# Design review: a minibinder for a Chloroflexus nucleotidyl transferase domain

Target sequence: MVSDALRTAKTIMYEEAQRYSVGVQRILLFGSRARGEARLDSDWDFLLIVDRPLERALQRRLATAIGVRLVRERMPADVLVLSASQFDQHKSDVGHIAYYVHKEGVPL

Starting binder sequence: MEELARRFVEANQMGDPDYREVLREIRRLIEEGGEEEFRRFASIVRRYSRILERALEEFYREEFLA

Predicted starting complex, target first:
Amino acid sequence: MVSDALRTAKTIMYEEAQRYSVGVQRILLFGSRARGEARLDSDWDFLLIVDRPLERALQRRLATAIGVRLVRERMPADVLVLSASQFDQHKSDVGHIAYYVHKEGVPL
Amino acid sequence: MEELARRFVEANQMGDPDYREVLREIRRLIEEGGEEEFRRFASIVRRYSRILERALEEFYREEFLA
């Protein structure tokens, strides 16, 4: 069951991706909140998996736009953006963030 | 050490062909300098990304503390 906060975050990420004409394949929560180890004020960690590689500038703008909206909803978060191909390429690579999100990530 | 940290961060972004070489150099840094050098390196990575510093901590735990 998805909480109201997670529903809001999901909506924000889809809306921002749509604004930039970027397809969303999947959104994953990871980190302390996915592991059930979150403290009262723990930050949120999200991986947004998009359907195509993005230019670095667009990747940063999308992540920034999402982060700004999440702060307004009192959800300070670290947002990473990877393409589906990058995620699939690196999900078995120890040391890459994709590996750790693949192990513990919770789809929204 | 700063350059290696930048390379690690870039390797976790889009389209990095040298990812395995970067990890090999990080492994060498840890093998030669132990936890002290790892902690120095991790603090530099954290300046760029809290998430990537956590990924690096998991790598260290799995590869050297198991």
């Amino acid at each position: 069951m998805v909480s109201d906060a997670l529903r809001t975050a999901k909506t924000i990420m889809y809306e921002e991706a749509q604004r930039y004409s970027v397809g969303v394949q999947r959104i994953l929560l990871f980190g302390s909140r996915a592991r059930g180890e979150a403290r009262l004020d723990s930050d949120w960690d999200f991986l947004l998996i998009v359907d195509r590689p993005l230019e670095r500038a667009l990747q940063r703008r999308l992540a920034t736009a999402i982060g700004v909206r999440l702060v307004r909803e009192r959800m300070p978060a670290d947002v990473l953006v990877l393409s589906a191909s990058q995620f699939d390429q690196h999900k078995s690579d120890v040391g890459h963030i994709a590996y750790y999100v693949h192990k513990e990530g919770v789809p929204l | 050490m700063e350059e290696l940290a930048r390379r690690f961060v870039e390797a976790n972004q889009m389209g990095d062909p040298d990812y395995r070489e970067v990890l090999r150099e990080i492994r060498r840094l840890i093998e030669e300098g132990g936890e002290e050098e790892f902690r120095r390196f991790a603090s530099i990575v954290r300046r760029y990304s809290r998430i990537l510093e956590r990924a690096l901590e998991e790598f260290y735990r799995e590869e050297f503390l198991a």

The target was a polymerase nucleotidyl transferase domain-containing protein from Chloroflexus, possibly just one domain of it, and the binder was a 66-residue helical miniprotein. The target site included a strand around Leu80, a loop from Asp93 to His96, and helices bearing Arg56, Gln59, Gln86, Ile97 and Tyr100. Nearby loops held Phe30, Asp43, Asp45 and Asp78.

All structures and outcomes here were computed, so a prediction rather than an experiment settled each comparison. Each design was built on the running best and judged against it.

## The binder's helices

The first design made I51T in helix 4. The starting binder had no reliable placement on the target, so Ile51 had no assignable partners. The mutation's predicted effect was essentially to leave binding as it was. Placement remained uncertain, and the starting sequence stayed the running best.

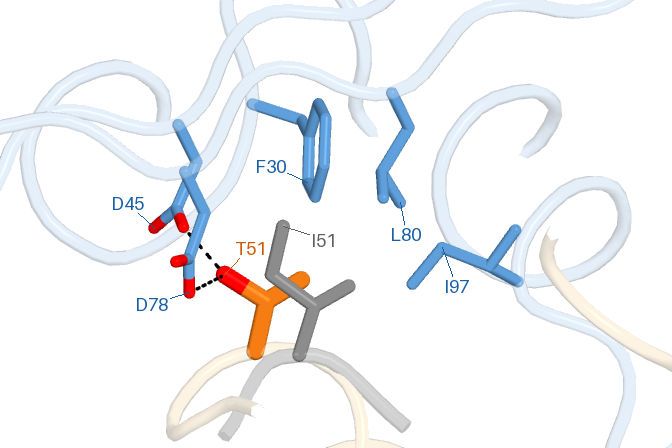
I51T is shown near target Phe30, Asp45, Asp78 and Leu80, with the old side chain gray, the new one orange and target residues blue. The close-ups each come from a single predicted structure, whose polar contacts are dashed; some don't hold up in repeat predictions, and the text doesn't count them.

L23K replaced a helix 2 leucine whose partners were likewise unknown. Swapping in lysine left an about equally good binder in the prediction. The complex was still poorly defined, and the mutation was not kept.

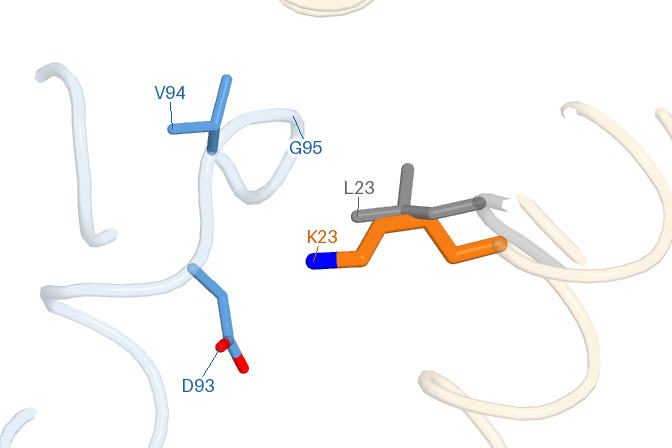
L23K is shown with target Asp93, Val94 and Gly95.

A5F in helix 1 came together with E58D in helix 4, and neither original residue had dependable contacts. Here the pair lowered predicted binding and was dropped. With no credible complex, the loss could not be explained or assigned to either mutation.

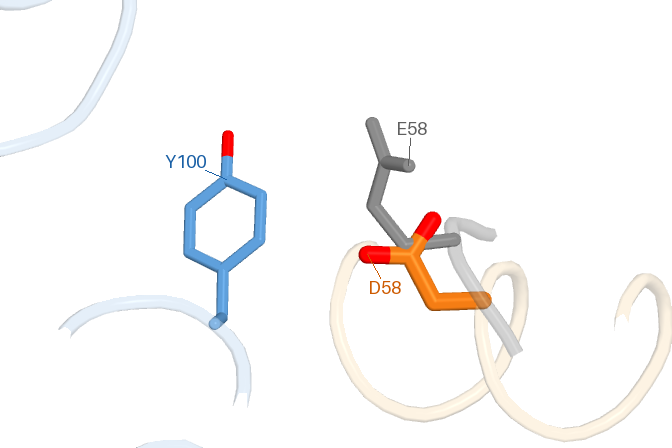
E58D is shown with target Tyr100.

## The loop after helix 1 and the face of helix 4

M14F and G15D changed neighboring loop residues, again with no established partners. Our calculations indicated that the pair favored complex formation, and this design became the running best. The binder now had a defined position: its Phe14 packed against target Arg56 and Gln59 and hydrogen-bonded through its backbone to Gln86, while its Asp15 grazed target Pro53, Ser83 and Gln86. The ring may have supplied a broad packing surface, and replacing glycine may have stiffened the loop, but this design could not separate the two.

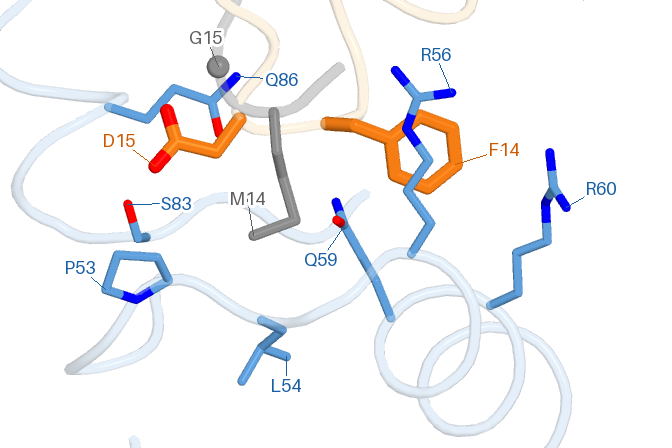
M14F and G15D are shown with target residues including Arg56, Gln59, Ser83 and Gln86.

E58Q neutralized a helix 4 glutamate that had only brushed target Lys103. Once it was introduced, the predicted interaction strengthened, and it was carried forward. Gln58 packed on target Tyr100, and binder Arg54 gained a salt bridge to target Asp78, although binder Phe14, Tyr19 and Glu62 each lost a contact. A neutral amide probably sat more comfortably against the aromatic ring than a carboxylate would.

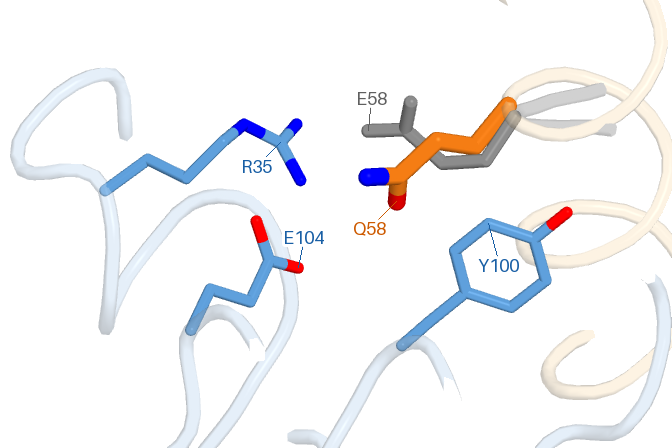
E58Q is shown with target Arg35, Tyr100 and Glu104, with the old binder superimposed on the new pose.

Q13H and E62W were made together. In helix 1, Gln13 had packed on target Leu80 and made a backbone hydrogen bond to Gln59; in helix 4, Glu62 had formed a salt bridge with target Lys103. What the pair did was sharply reduce predicted binding, and it was discarded. The binder no longer had a reliable placement. Either ring might have fitted poorly, and tryptophan could not keep the salt bridge.

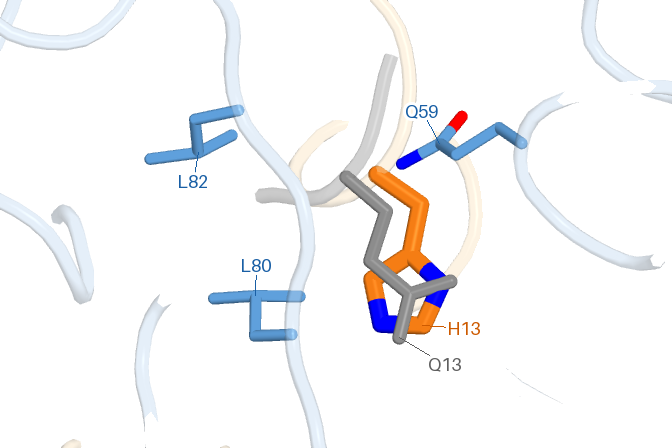
Q13H is shown with target Gln59, Leu80 and Leu82.

## Around target Val94 and Gly95

L23M altered a leucine that lay lightly against target Val94 and Gly95. Swapping in methionine left predicted binding about the same, and Leu23 stayed. Methionine made the same faint contacts, suggesting that this position asked little of its side chain.

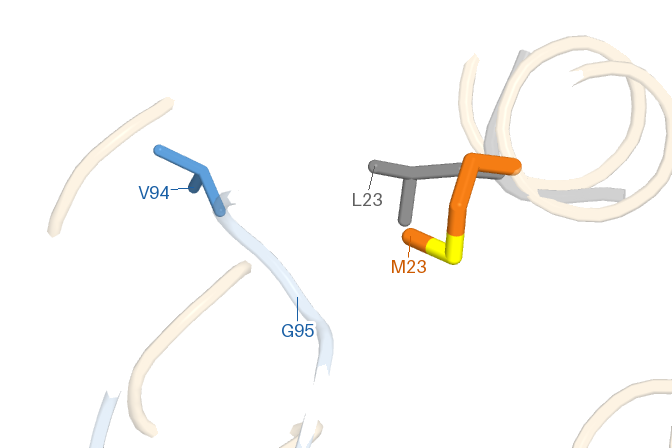
L23M is shown with target Val94 and Gly95.

E63Y replaced a helix 4 glutamate that packed on target Val94. Here tyrosine lowered predicted binding greatly and was rejected. It still packed on Val94, while binder Arg54 lost its salt bridge to target Asp78. Elsewhere, binder Arg50 gained contacts with target Asp43 and Asp45, and binder Ala55 with target Ile97. The ring may have shifted the helix, but the contacts did not explain so large a loss.

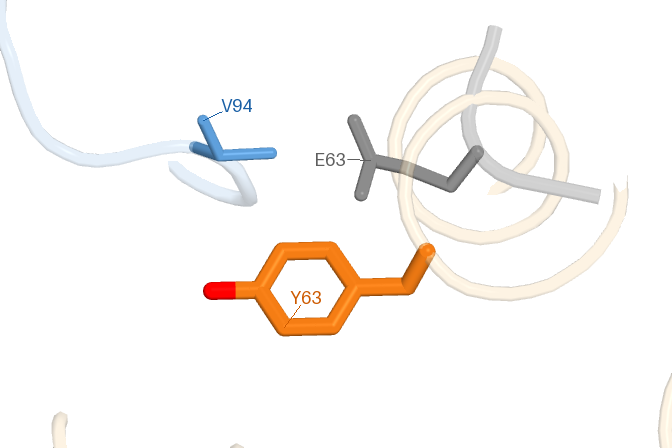
E63Y is shown with target Val94.

## Binder positions 13 to 15

F14V shrank the loop residue that rested on target Arg56 and Gln59. Our calculations indicated that it strongly disfavored complex formation, so Phe14 stayed. Val14 only skimmed target Arg56 and Gln86, and binder Gln13 lost its packing on target Leu80. The short, branched side chain apparently could not cover the surface that the ring had.

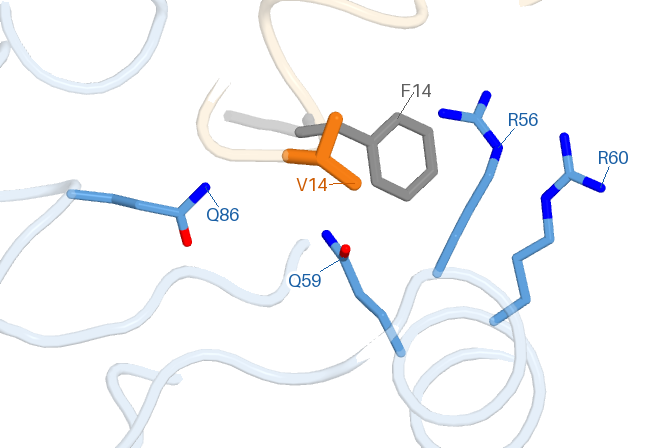
F14V is shown with target Arg56, Gln59, Arg60 and Gln86.

Q13N shortened the side chain that reached target Leu80, in a residue whose backbone bonded to target Gln59. Once it was introduced, the modelled interaction weakened, and it was not kept. Asn13 retained the backbone bond but lost the packing, which suggested that glutamine's extra methylene provided useful reach.

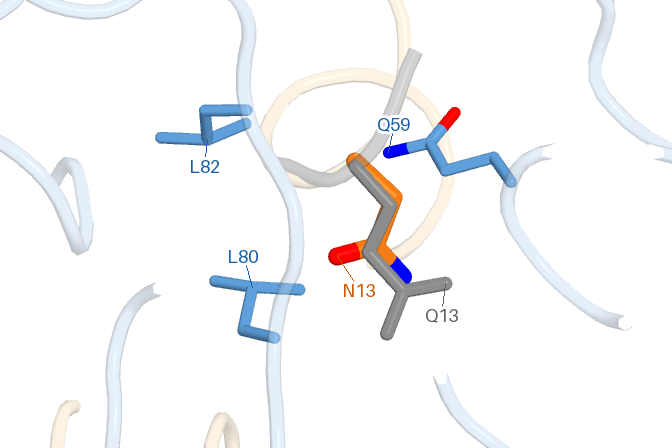
Q13N is shown with target Gln59, Leu80 and Leu82.

D15S changed a loop aspartate in marginal contact with target Gln86 and Gln89. Its predicted effect was to reduce binding, so Asp15 stayed. Ser15 packed on Gln86, and binder Asn12, Arg50 and Ala55 all gained contacts, which left the decline unexplained. Aspartate may have helped through its charge or by shaping the loop.

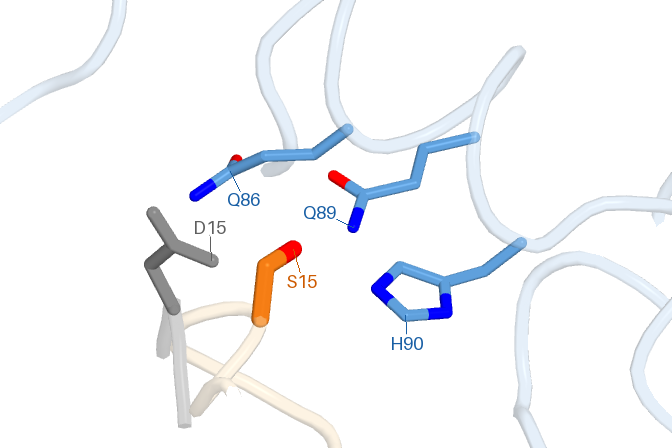
D15S is shown with target Gln86, Gln89 and His90.

## The target's aspartates and the His96 loop

R50W replaced a helix 4 arginine that formed salt bridges with target Asp43 and Asp78. Swapping in tryptophan gave a weaker predicted binder, and Arg50 was retained. Trp50 found no consistent partner, although binder Phe14, Tyr19 and Glu62 regained contacts. This acidic patch probably favored a flexible cation over a neutral ring.

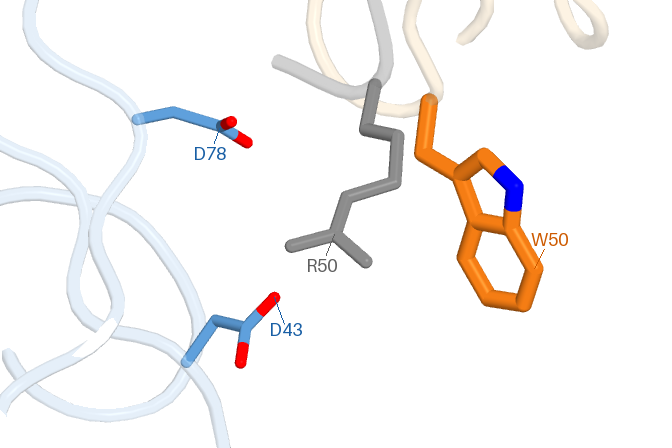
R50W is shown with target Asp43 and Asp78.

Y19I replaced a helix 2 tyrosine that packed on target His96 and hydrogen-bonded to the backbone of Gly95 and His96. Here isoleucine raised predicted binding, and the design became the running best. Ile19 kept the packing without the hydrogen bonds, and binder Asn12 lost its packing on His96. The contacts alone did not explain the gain, though a smaller hydrophobic side chain may have fitted this loop more easily.

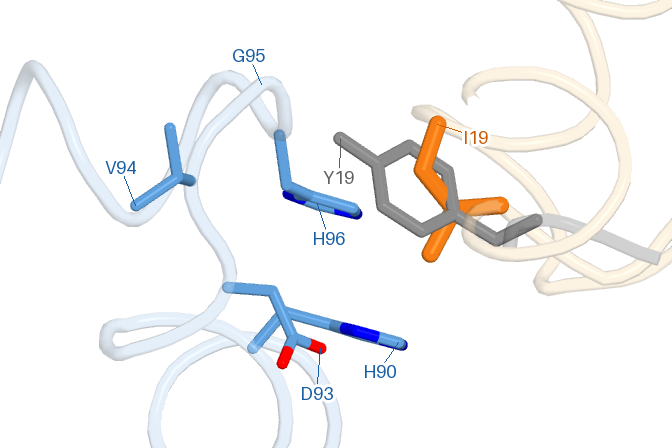
Y19I is shown with target His90, Asp93, Val94, Gly95 and His96.

A11Q and F59E came together. Ala11 in helix 1 had just reached target His96, and Phe59 in helix 4 had packed on target Val94 and Gly95. Our calculations indicated that the pair strongly disfavored complex formation, and it was dropped. No dependable binding position remained. Putting a charge against a nonpolar patch was a plausible cause, but so was enlarging position 11.

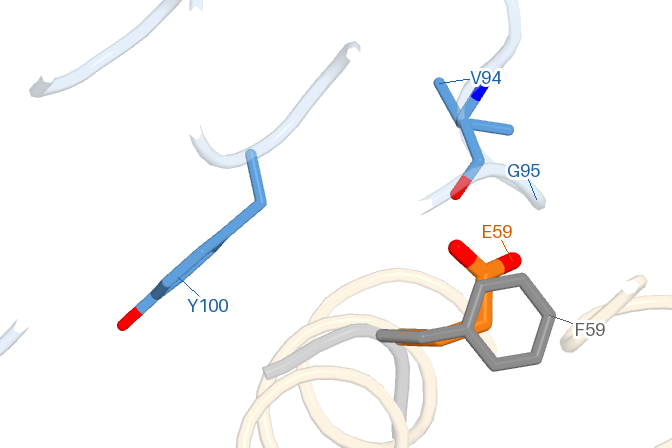
F59E is shown with target Val94, Gly95 and Tyr100.

A11T changed that same alanine, at the edge of target His96, on its own. Once it was introduced, the predicted interaction weakened greatly, so Ala11 stayed. Thr11 made equally little contact, but binder Asn12 moved from target Ile97 toward Gly95 and His96, and binder Gln13 lost a backbone bond to target Gln86. Both designs that enlarged position 11 fared poorly, suggesting that a small residue helped hold this end of the helix in place.

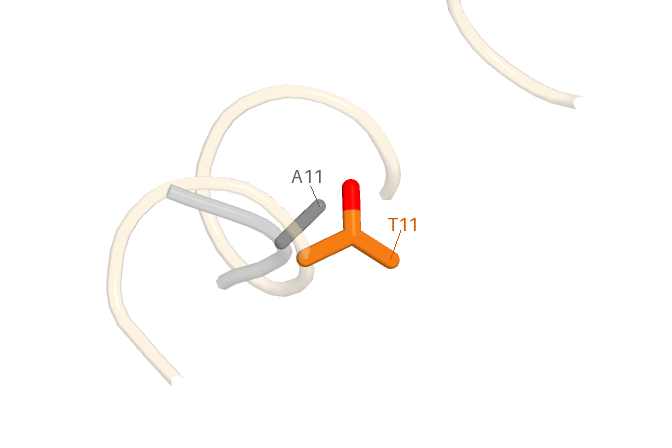
A11T is shown with no target residue near enough to be drawn.

## Around target Leu80 and Ile97

Q13E charged the residue that packed on target Leu80 and made backbone hydrogen bonds to Gln59 and Gln86. In the prediction, it basically left binding as it was, and Gln13 stayed. Glu13 kept those contacts and added a salt bridge to target Arg60, while binder Asp16 paired with target Arg56. Taken with Q13N, this suggested that length mattered more than charge; the new ion pairs may only have repaid the cost of displacing water.

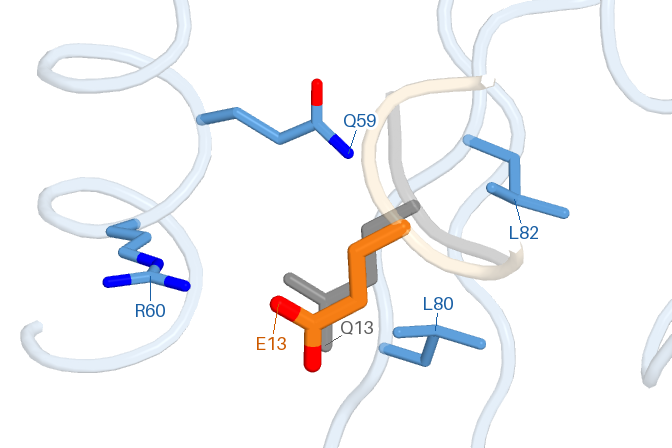
Q13E is shown with target Gln59, Arg60, Leu80 and Leu82.

A55L enlarged a helix 4 alanine that lightly contacted target Ile97 and Tyr100. Swapping in leucine left an about equally good predicted binder, and it was not adopted. Leu55 packed on both, but binder Asn12 and Leu52 lost their packing on Ile97, and binder Arg61 came close to the like-charged target Arg35. The gains and losses probably cancelled.

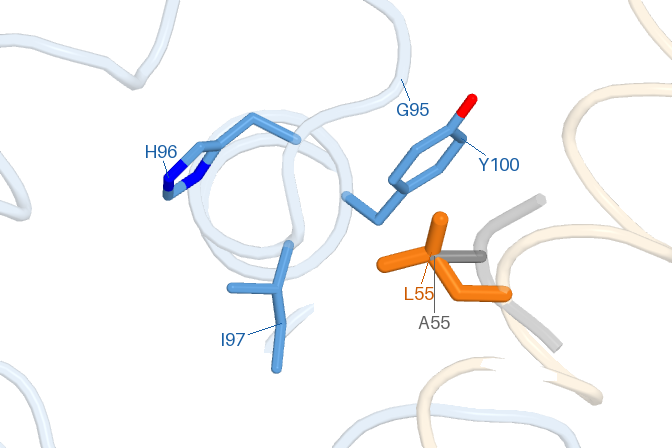
A55L is shown with target Gly95, His96, Ile97 and Tyr100.

I51T was then made again, this time where Ile51 packed on target Phe30, Asp78, Val79, Leu80 and Ile97. Here it raised predicted binding and was kept. Thr51 still packed on Phe30 and Leu80, and added hydrogen bonds to target Asp45 and the backbone of Asp78. Binder Arg50 gained a backbone bond to Asp78, while it and Arg54 lost their salt bridges to that residue. Threonine's methyl and hydroxyl seemed to suit this border between nonpolar and acidic surface. The same mutation had made no difference at the start, probably because the binder then had no settled position from which to make these contacts.

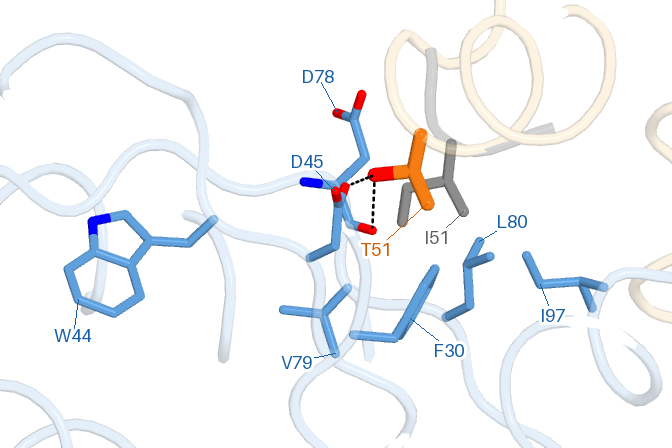
I51T is shown with target residues including Phe30, Asp45, Asp78, Leu80 and Ile97.

## The interface as a whole

The best design overall carried M14F, G15D, Y19I, I51T and E58Q. It was predicted to bind far better than the start, with a confidently modelled interface.

Final binder sequence: MEELARRFVEANQFDDPDIREVLREIRRLIEEGGEEEFRRFASIVRRYSRTLERALEQFYREEFLA

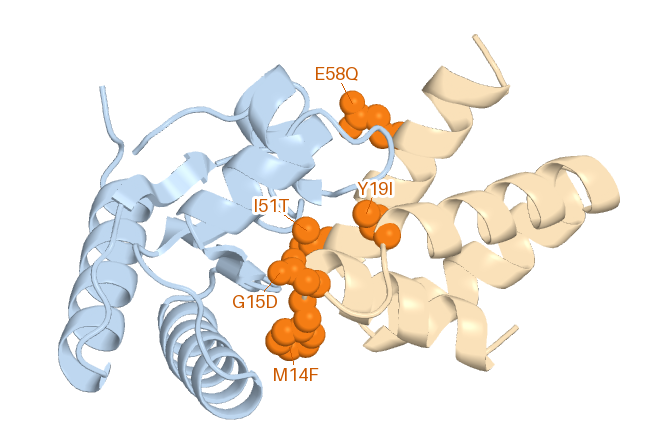
The final complex is shown with the target pale blue, the binder pale orange and side chains that differ from the start as orange spheres.

The predictions favored a binder with an aromatic ring at position 14 against target Arg56 and Gln59, flanked by a glutamine-length side chain at 13 and aspartate rather than serine at 15. At the target's His96, they preferred isoleucine to tyrosine at binder position 19, and alanine at 11.

Along helix 4, they favored threonine at 51 between target Phe30, Leu80 and Asp45, a neutral amide at 58 on target Tyr100, and arginine at 50 facing the aspartates. The final model also paired binder Arg54 with target Asp43 and Asp45, Arg20 with target Asp93, and Glu62 with target Lys103. Binder Leu52 packed on target Leu80 and Ile97, and Phe59 on target Val94 and Gly95. None of these five was changed alone, so their individual importance remained uncertain.

The predictions argued against shortening positions 13 or 14, enlarging 11, or placing bulky aromatics at 50 or 63. Extra charge at 13, extra bulk at 55 and the replacements tried at 23 brought no predicted gain.